# Fitting an antibody to a bacterial UPF0033 protein

A tyrosine sits near the start of a helix in a bacterial UPF0033 domain-containing protein, just after a cysteine and a proline. The surface around it is our target site, and the binder is an antibody Fv. Every structure and binding effect here comes from computation, not measurement.

Target sequence: MKADKTLDIKGQVCPYTFVRSKLAIEKMSLGEVLEIITDHRPASENVPKSMENEGQKVLKIEQTAEKEWRILVRKDREKKK

Starting antibody: VH: QVQLQESGPGLVKPSETLSLTCTVSGFSMSDYLLHWVRQAPGKGLEWLGVINYLSQTTYNTPFTSRLTISVDTSKNQFSLKLSSVTAADTAVYYCARSLSENLDHWGQGTLVTVSS VL: EIVLTQSPDFQSVTPKEKVTITCRASQSIDTNLHWYQQKPDQSPKLLIKHASTLESGIPSRFSGSGSGTDFTLTINSLEAEDAATYYCQQNDGKTLTFGQGTKLEIK

Modelled complex:
Amino acid sequence: MKADKTLDIKGQVCPYTFVRSKLAIEKMSLGEVLEIITDHRPASENVPKSMENEGQKVLKIEQTAEKEWRILVRKDREKKK
Amino acid sequence: QVQLQESGPGLVKPSETLSLTCTVSGFSMSDYLLHWVRQAPGKGLEWLGVINYLSQTTYNTPFTSRLTISVDTSKNQFSLKLSSVTAADTAVYYCARSLSENLDHWGQGTLVTVSS
Amino acid sequence: EIVLTQSPDFQSVTPKEKVTITCRASQSIDTNLHWYQQKPDQSPKLLIKHASTLESGIPSRFSGSGSGTDFTLTINSLEAEDAATYYCQQNDGKTLTFGQGTKLEIK
Repeated sequence: MKADKTLDIKGQVCPYTFVRSKLAIEKMSLGEVLEIITDHRPASENVPKSMENEGQKVLKIEQTAEKEWRILVRKDREKKK
Repeated sequence: QVQLQESGPGLVKPSETLSLTCTVSGFSMSDYLLHWVRQAPGKGLEWLGVINYLSQTTYNTPFTSRLTISVDTSKNQFSLKLSSVTAADTAVYYCARSLSENLDHWGQGTLVTVSS
Repeated sequence: EIVLTQSPDFQSVTPKEKVTITCRASQSIDTNLHWYQQKPDQSPKLLIKHASTLESGIPSRFSGSGSGTDFTLTINSLEAEDAATYYCQQNDGKTLTFGQGTKLEIK
């Protein structure tokens, strides 16, 4: 599956992993796909859950190495200002 | 009118637990990260840790065994507990918020003295 | 942990002069470097975010520059109210650290 933007947050921990992912997808257009790369196991669970709570669509969660996960999220909701 | 205000005892005995509360207003706790920072008299700023509205935390390494940060969104409060204090823990304690990386609003600070 | 080292620790300056304060990171932090001003008996105040972006309400005499490991805070024409201690800060998505501070006094 192809992503429109990649966010590499390896080396980062919660709660920064979610905040940085949220800010990245907020800058994208509806329907675009954000790829998130993390090496923090709690983030592999918390970021997808938090993204769906924010109204975005998690398309895939994939473990790509022993301590590395790839998360694909489609922007389905605009943040209202 | 973003406000953060620290409260708690100004004097704590050695070996006891330092306990502070920060009450926030003018913003939603779900939109920001919440931090504790301290400053010993005449010294620099020292970051203690961070919490979000889901109670996810990260603590500065020297404090991982003694520090607990908690949040109560229904009261617009988050708190700090630092166990087994010594004179080295005497400082002004600040609460602060961040959207992500920088601390854009700070409380006024409260001095906590560790003394017999 | 990323260590931030400021220089100088202390500087006595004359009003209207240009002042520079440096911050060096122990490893590259791209532009994730922020500056704070702390006046005596006050809380720190955010001045500059992301190396070079002025926070709203901060006078234009303040500017920041740098990327990677070397960063500079500049006050182009010092005013008396700028007497304060200045801190740099980074956040690598794990540990937030401050520089040791640079105290500016007015001659």

HC and LC mark heavy- and light-chain residues, numbered sequentially along each chain rather than by an antibody scheme. Residues without a prefix belong to the target. Each mutant is compared with its parent, the best design so far.

## The surface around P15 and Y16

In which direction does LC N91W push binding?

Prediction: sharply downward. In CDR-L3, the parent's asparagine rests against Y16 and hydrogen-bonds to R20 through its backbone. With tryptophan, no reliable binding arrangement emerges, perhaps because the double ring cannot fit.

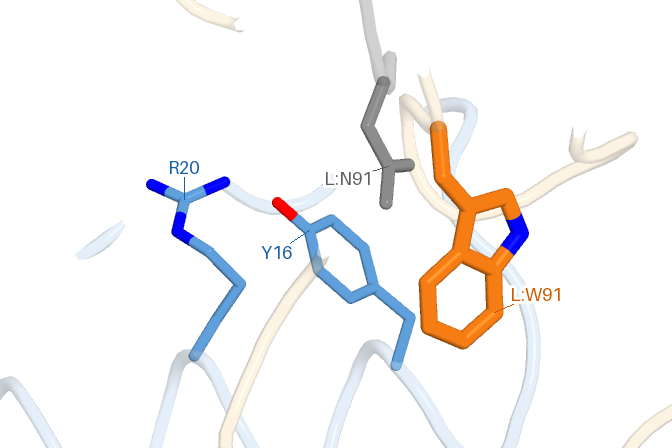
LC N91W beside Y16 and R20, with the old side chain gray, the new one orange and target residues blue. In every panel, a dashed line is a polar contact in that particular model; the description keeps to bonds found in a majority of the models.

Suppose we introduce LC N91F. Is binding expected to drop?

Prediction: yes, steeply. Phenylalanine still meets Y16, but R20 loses both the backbone hydrogen bond and its salt bridge to HC E101. The ring seems to disturb the polar contacts nearby.

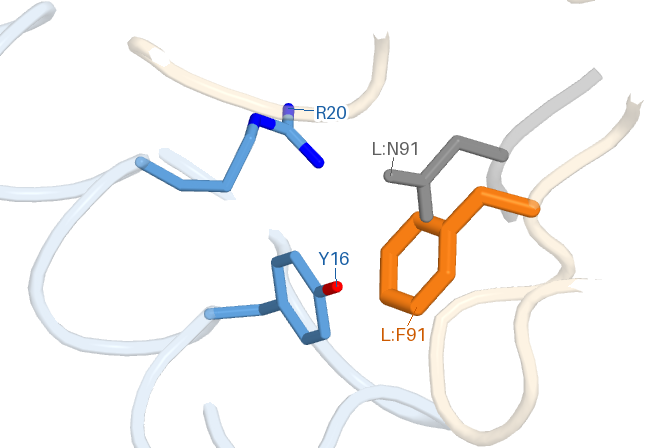
LC N91F with target residues Y16 and R20.

How does HC V50M look for binding?

Prediction: poor; binding weakens. This CDR-H2 valine nestles against P15 and Y16, whereas methionine meets L30 in a different binding orientation. A short, branched side chain probably fits the original site better.

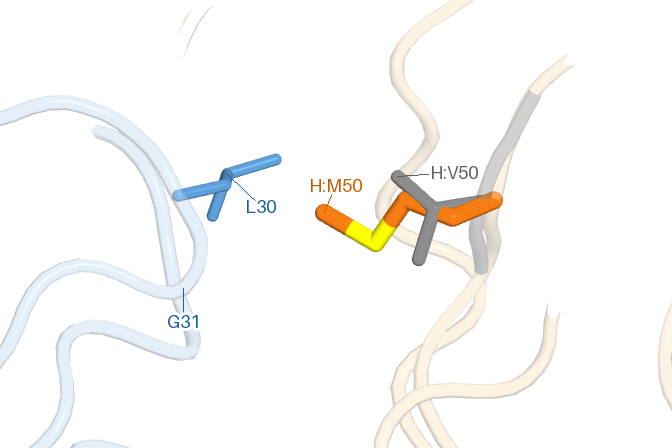
HC V50M near L30 and G31, with the old binder overlaid on the new pose.

How does HC Q56F + LC K94L bind compared with the parent?

Prediction: more weakly. Glutamine only grazes C14, P15 and N46, while phenylalanine presses against the last two. Leucine keeps lysine's contact with V13. These contacts don't explain the decline, and neither change can be blamed alone.

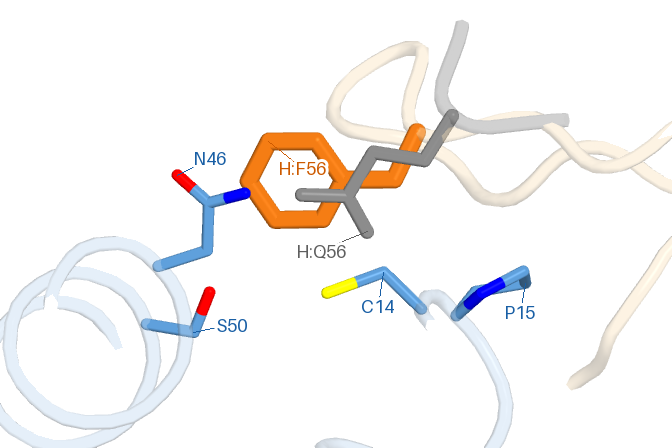
HC Q56F among C14, P15, N46 and S50.

## The helical residues E54 and R20

Which way does HC L54Y + HC E101D move binding?

Prediction: upward. In CDR-H2, leucine hardly reaches S50, but tyrosine lies against S50 and N53 and hydrogen-bonds to E54. In CDR-H3, the shorter aspartate keeps glutamate's salt bridge to R20. The tyrosine's new contacts are a plausible explanation, though this mutant cannot separate the two changes. Both pass into the new parent.

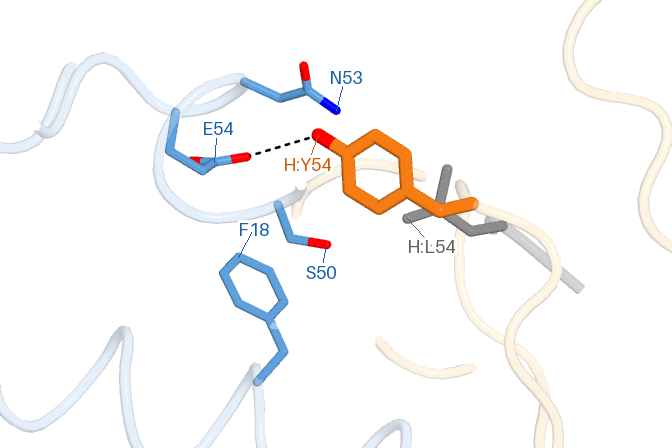
HC L54Y with F18, S50, N53 and E54.

Assume HC D101F is introduced. Should binding fall?

Prediction: yes, a long way. Phenylalanine has no charge to pair with R20, so the salt bridge goes. The antibody docks differently, with the ring against G31, suggesting that the acid helps hold it in place.

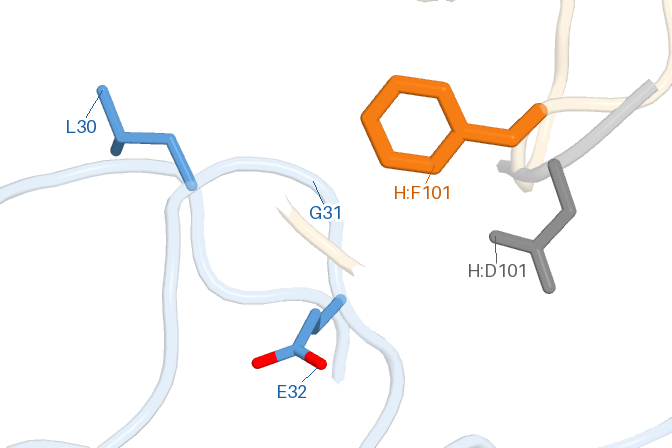
HC D101F near L30, G31 and E32, with the old binder overlaid on the new pose.

## CDR-L3 and the V13 loop

What is the binding outlook for LC K94P?

Prediction: very poor. Proline touches V13 as lysine does, but the HC D101 salt bridge to R20 disappears, along with the backbone hydrogen bonds from LC N91 to R20 and LC G93 to V13. Proline's restricted backbone may reshape the loop.

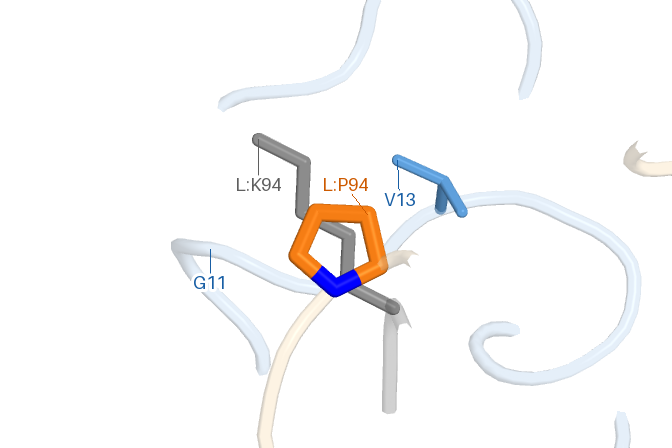
LC K94P beside G11 and V13.

How does LC K94W compare with the parent?

Prediction: it binds far more weakly. Lysine lies against V13, while the tryptophan mutant cannot be placed reliably on the target. A slender, flexible chain may fit where a broad ring cannot.

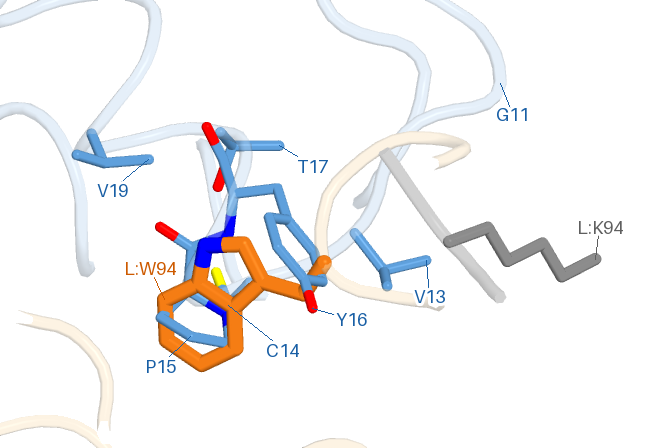
LC K94W overlaid on the earlier pose, near G11, V13 and Y16.

In which direction does LC D92R send binding?

Prediction: downward. Both side chains only brush Q12 and R20, yet the mutant loses the HC D101 salt bridge to R20 and the LC G93 backbone bond to V13. Swapping negative for positive charge near R20 may unsettle the area.

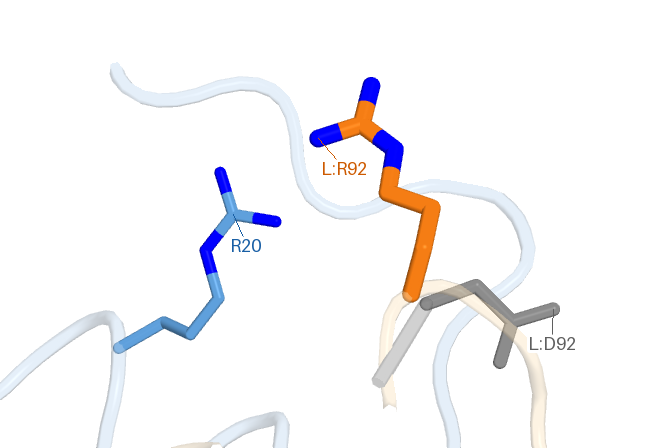
LC D92R next to target R20.

## Around the V13 to F18 stretch

If we make HC N52D, is binding expected to drop?

Prediction: no, it rises. Aspartate is close to asparagine in shape and keeps the contact with P15, while HC Q56 switches its hydrogen bond from S50 to N46. The contacts don't clearly explain the gain. This mutant becomes the parent.

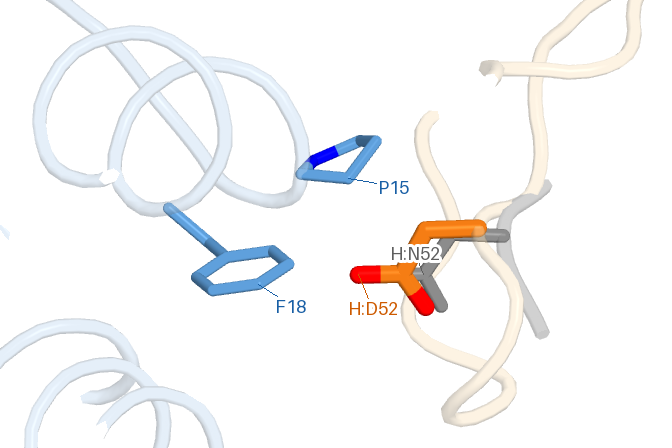
HC N52D beside P15 and F18.

How does binding fare with LC G93I?

Prediction: very badly. Glycine makes a backbone-to-backbone hydrogen bond with V13, and isoleucine leaves no dependable model of the complex. This close approach may need glycine's small size or its backbone freedom.

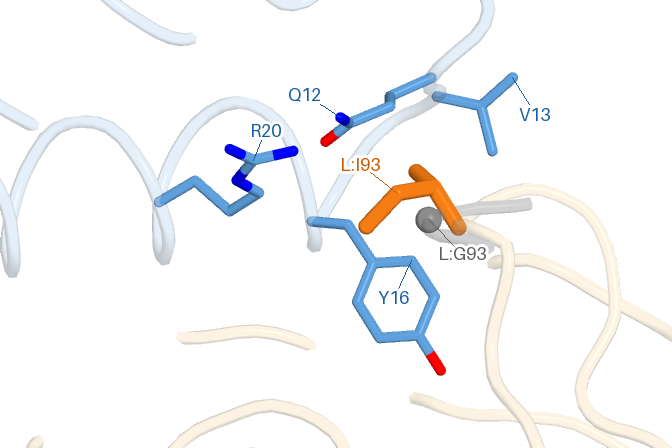
LC G93I overlaid on the earlier pose, with Q12, V13, Y16 and R20.

Next to the parent, how tightly does HC D52F bind?

Prediction: much less tightly. Phenylalanine keeps aspartate's P15 contact and adds F18. However, HC Y54 loses its packing against F18 and S50, and the HC S30 backbone loses a hydrogen bond to K22. The new ring appears to displace its neighbor.

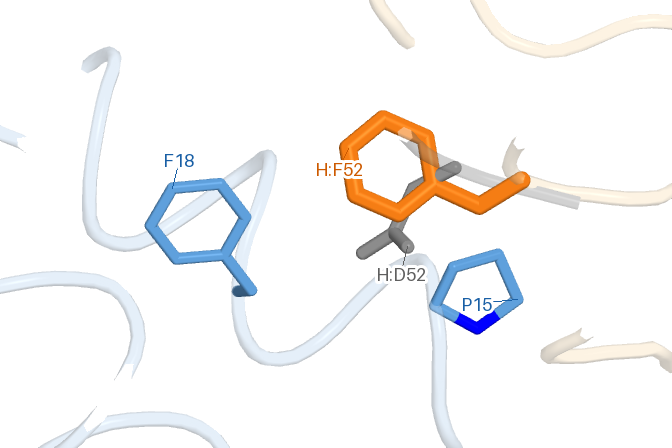
HC D52F with target residues P15 and F18.

## Along the Y16 to L23 helix

Where does HC L33P take binding?

Prediction: far down. This CDR-H1 leucine spans P15, Y16 and V19, and the proline mutant finds no convincing fit. Proline has less hydrophobic reach and no backbone NH, and either could matter.

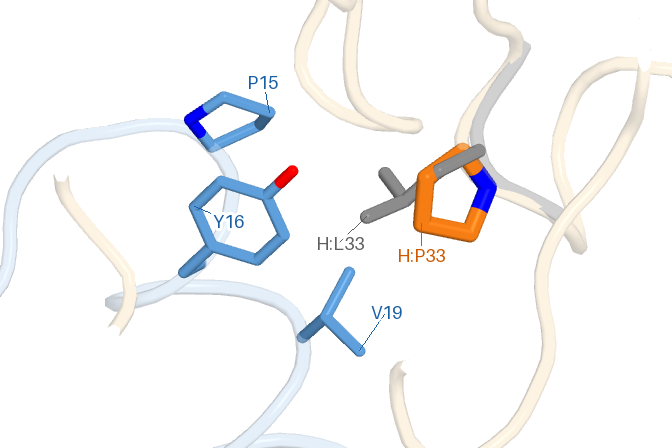
HC L33P overlaid on the earlier pose, with P15, Y16 and V19.

Suppose the change is HC L99D. Does binding decline?

Prediction: no, it stays about level. Leucine and aspartate both merely skim V19 and L23. The HC S100 backbone gains a hydrogen bond to R20, while LC N91 loses one to Y16 and HC D31 approaches the like-charged E26. These effects may cancel, and the parent keeps leucine.

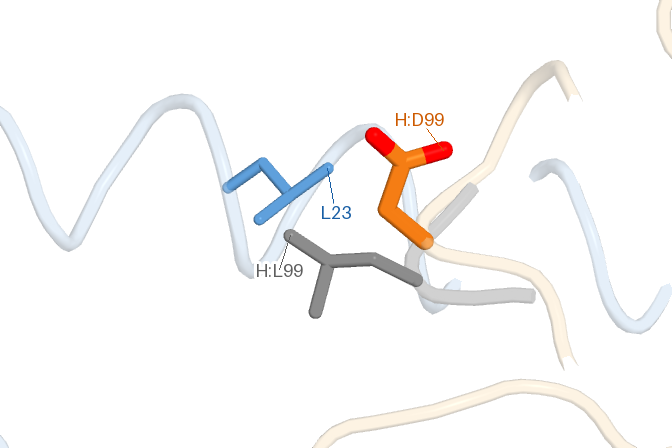
HC L99D beside target L23.

How does LC N91V look for binding?

Prediction: unfavorable; binding weakens. In this parent, asparagine both touches Y16 and hydrogen-bonds to it, and valine keeps only the packing. Elsewhere, HC L99 meets L23, and HC D31 pairs with K79 but nears E26. Alongside the aromatic mutants, this suggests that polarity matters here as well as size.

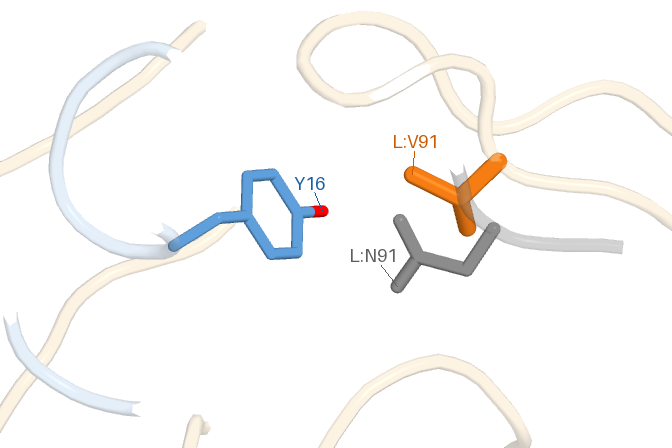
LC N91V next to target Y16.

How does LC N91D + LC G93S bind relative to the parent?

Prediction: far more weakly. The original residues hydrogen-bond to Y16 and V13 respectively, but neither replacement holds a lasting contact. The antibody shifts, and HC T58 loses its packing with V13. Either change, or both, could be responsible.

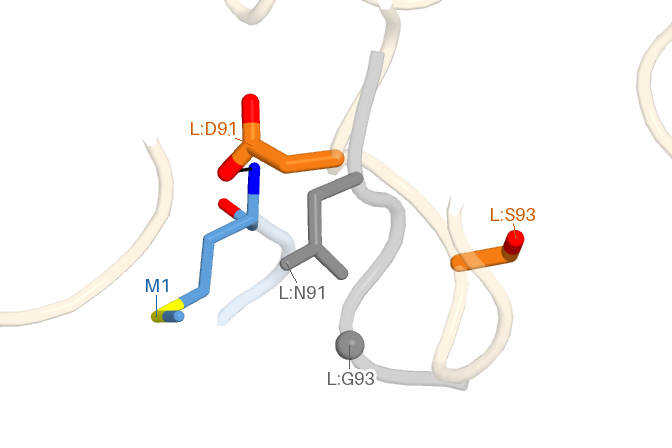
LC N91D + LC G93S with target M1, the old binder overlaid on the new pose.

Which way does HC S100I push binding?

Prediction: upward. Serine makes only glancing contact with Y16, V19 and L23, whereas isoleucine settles against R20 and L23. Its larger hydrophobic side chain probably suits the leucine and the carbon stem of the arginine. HC D31 also gains a salt bridge to K79, and LC K94 reaches G11. The change is carried forward.

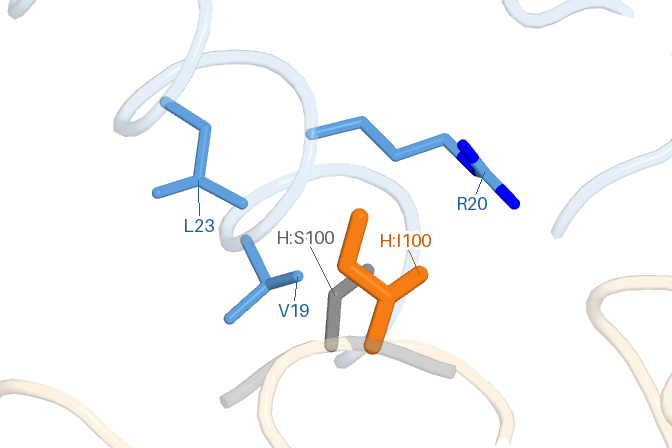
HC S100I among V19, R20 and L23.

## The patch between F18 and E54

Assume we introduce HC Y54F. Is binding expected to drop?

Prediction: yes. The ring still lies against F18, S50 and N53, but without the hydroxyl it loses its contact and hydrogen bond with E54. HC Y53 picks up a bond to E54 and packing with F18, apparently too little to compensate. The parent keeps tyrosine.

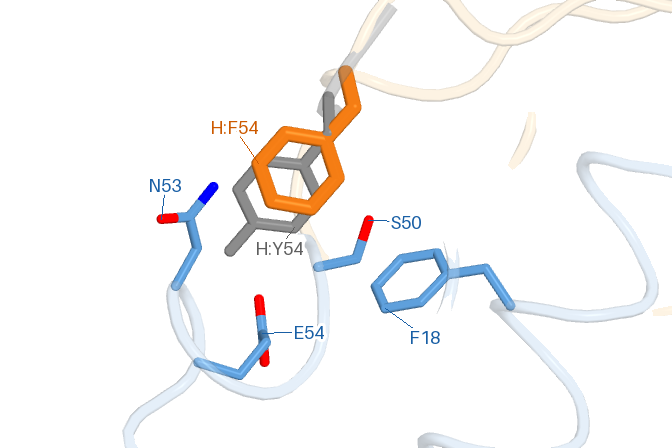
HC Y54F with F18, S50, N53 and E54.

## What this target wants from a binder

The best design of the series carries HC N52D + HC L54Y + HC S100I + HC E101D and is predicted to bind far better than the start.

Final antibody: VH: QVQLQESGPGLVKPSETLSLTCTVSGFSMSDYLLHWVRQAPGKGLEWLGVIDYYSQTTYNTPFTSRLTISVDTSKNQFSLKLSSVTAADTAVYYCARSLIDNLDHWGQGTLVTVSS VL: EIVLTQSPDFQSVTPKEKVTITCRASQSIDTNLHWYQQKPDQSPKLLIKHASTLESGIPSRFSGSGSGTDFTLTINSLEAEDAATYYCQQNDGKTLTFGQGTKLEIK

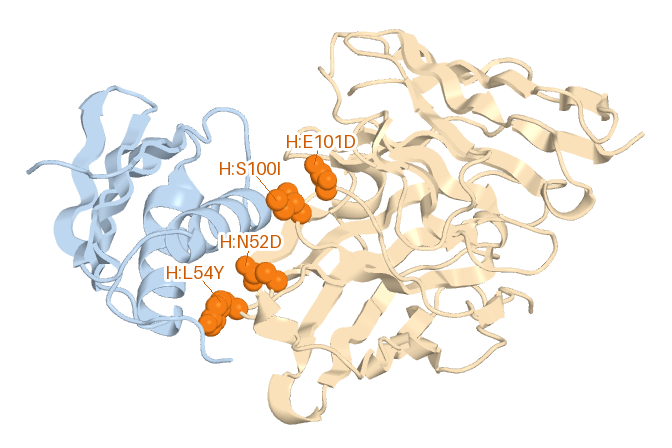
The whole final complex, with the target pale blue, the binder pale orange and side chains that differ from the start as orange spheres.

Along the Y16 helix, the predictions favor aliphatic side chains: HC L33 and HC V50 over P15 and Y16, and HC I100 against R20 and L23. They also favor polar partners around that core: an acid at HC 101 for R20, aspartate at HC 52 beside P15, and tyrosine at HC 54, with its ring on F18 and its hydroxyl bonded to E54.

On the light chain, they favor CDR-L3 as it starts. That means a small amide at LC 91 for Y16, glycine at LC 93 for the V13 backbone, and flexible lysine at LC 94 along G11 and V13.

The predictions argue against large rings at LC 91, LC 94, HC 52 and HC 101, proline at HC 33 or LC 94, and arginine at LC 92. A side chain can keep or even add contacts while costing its neighbors theirs, so judge each change across the whole interface.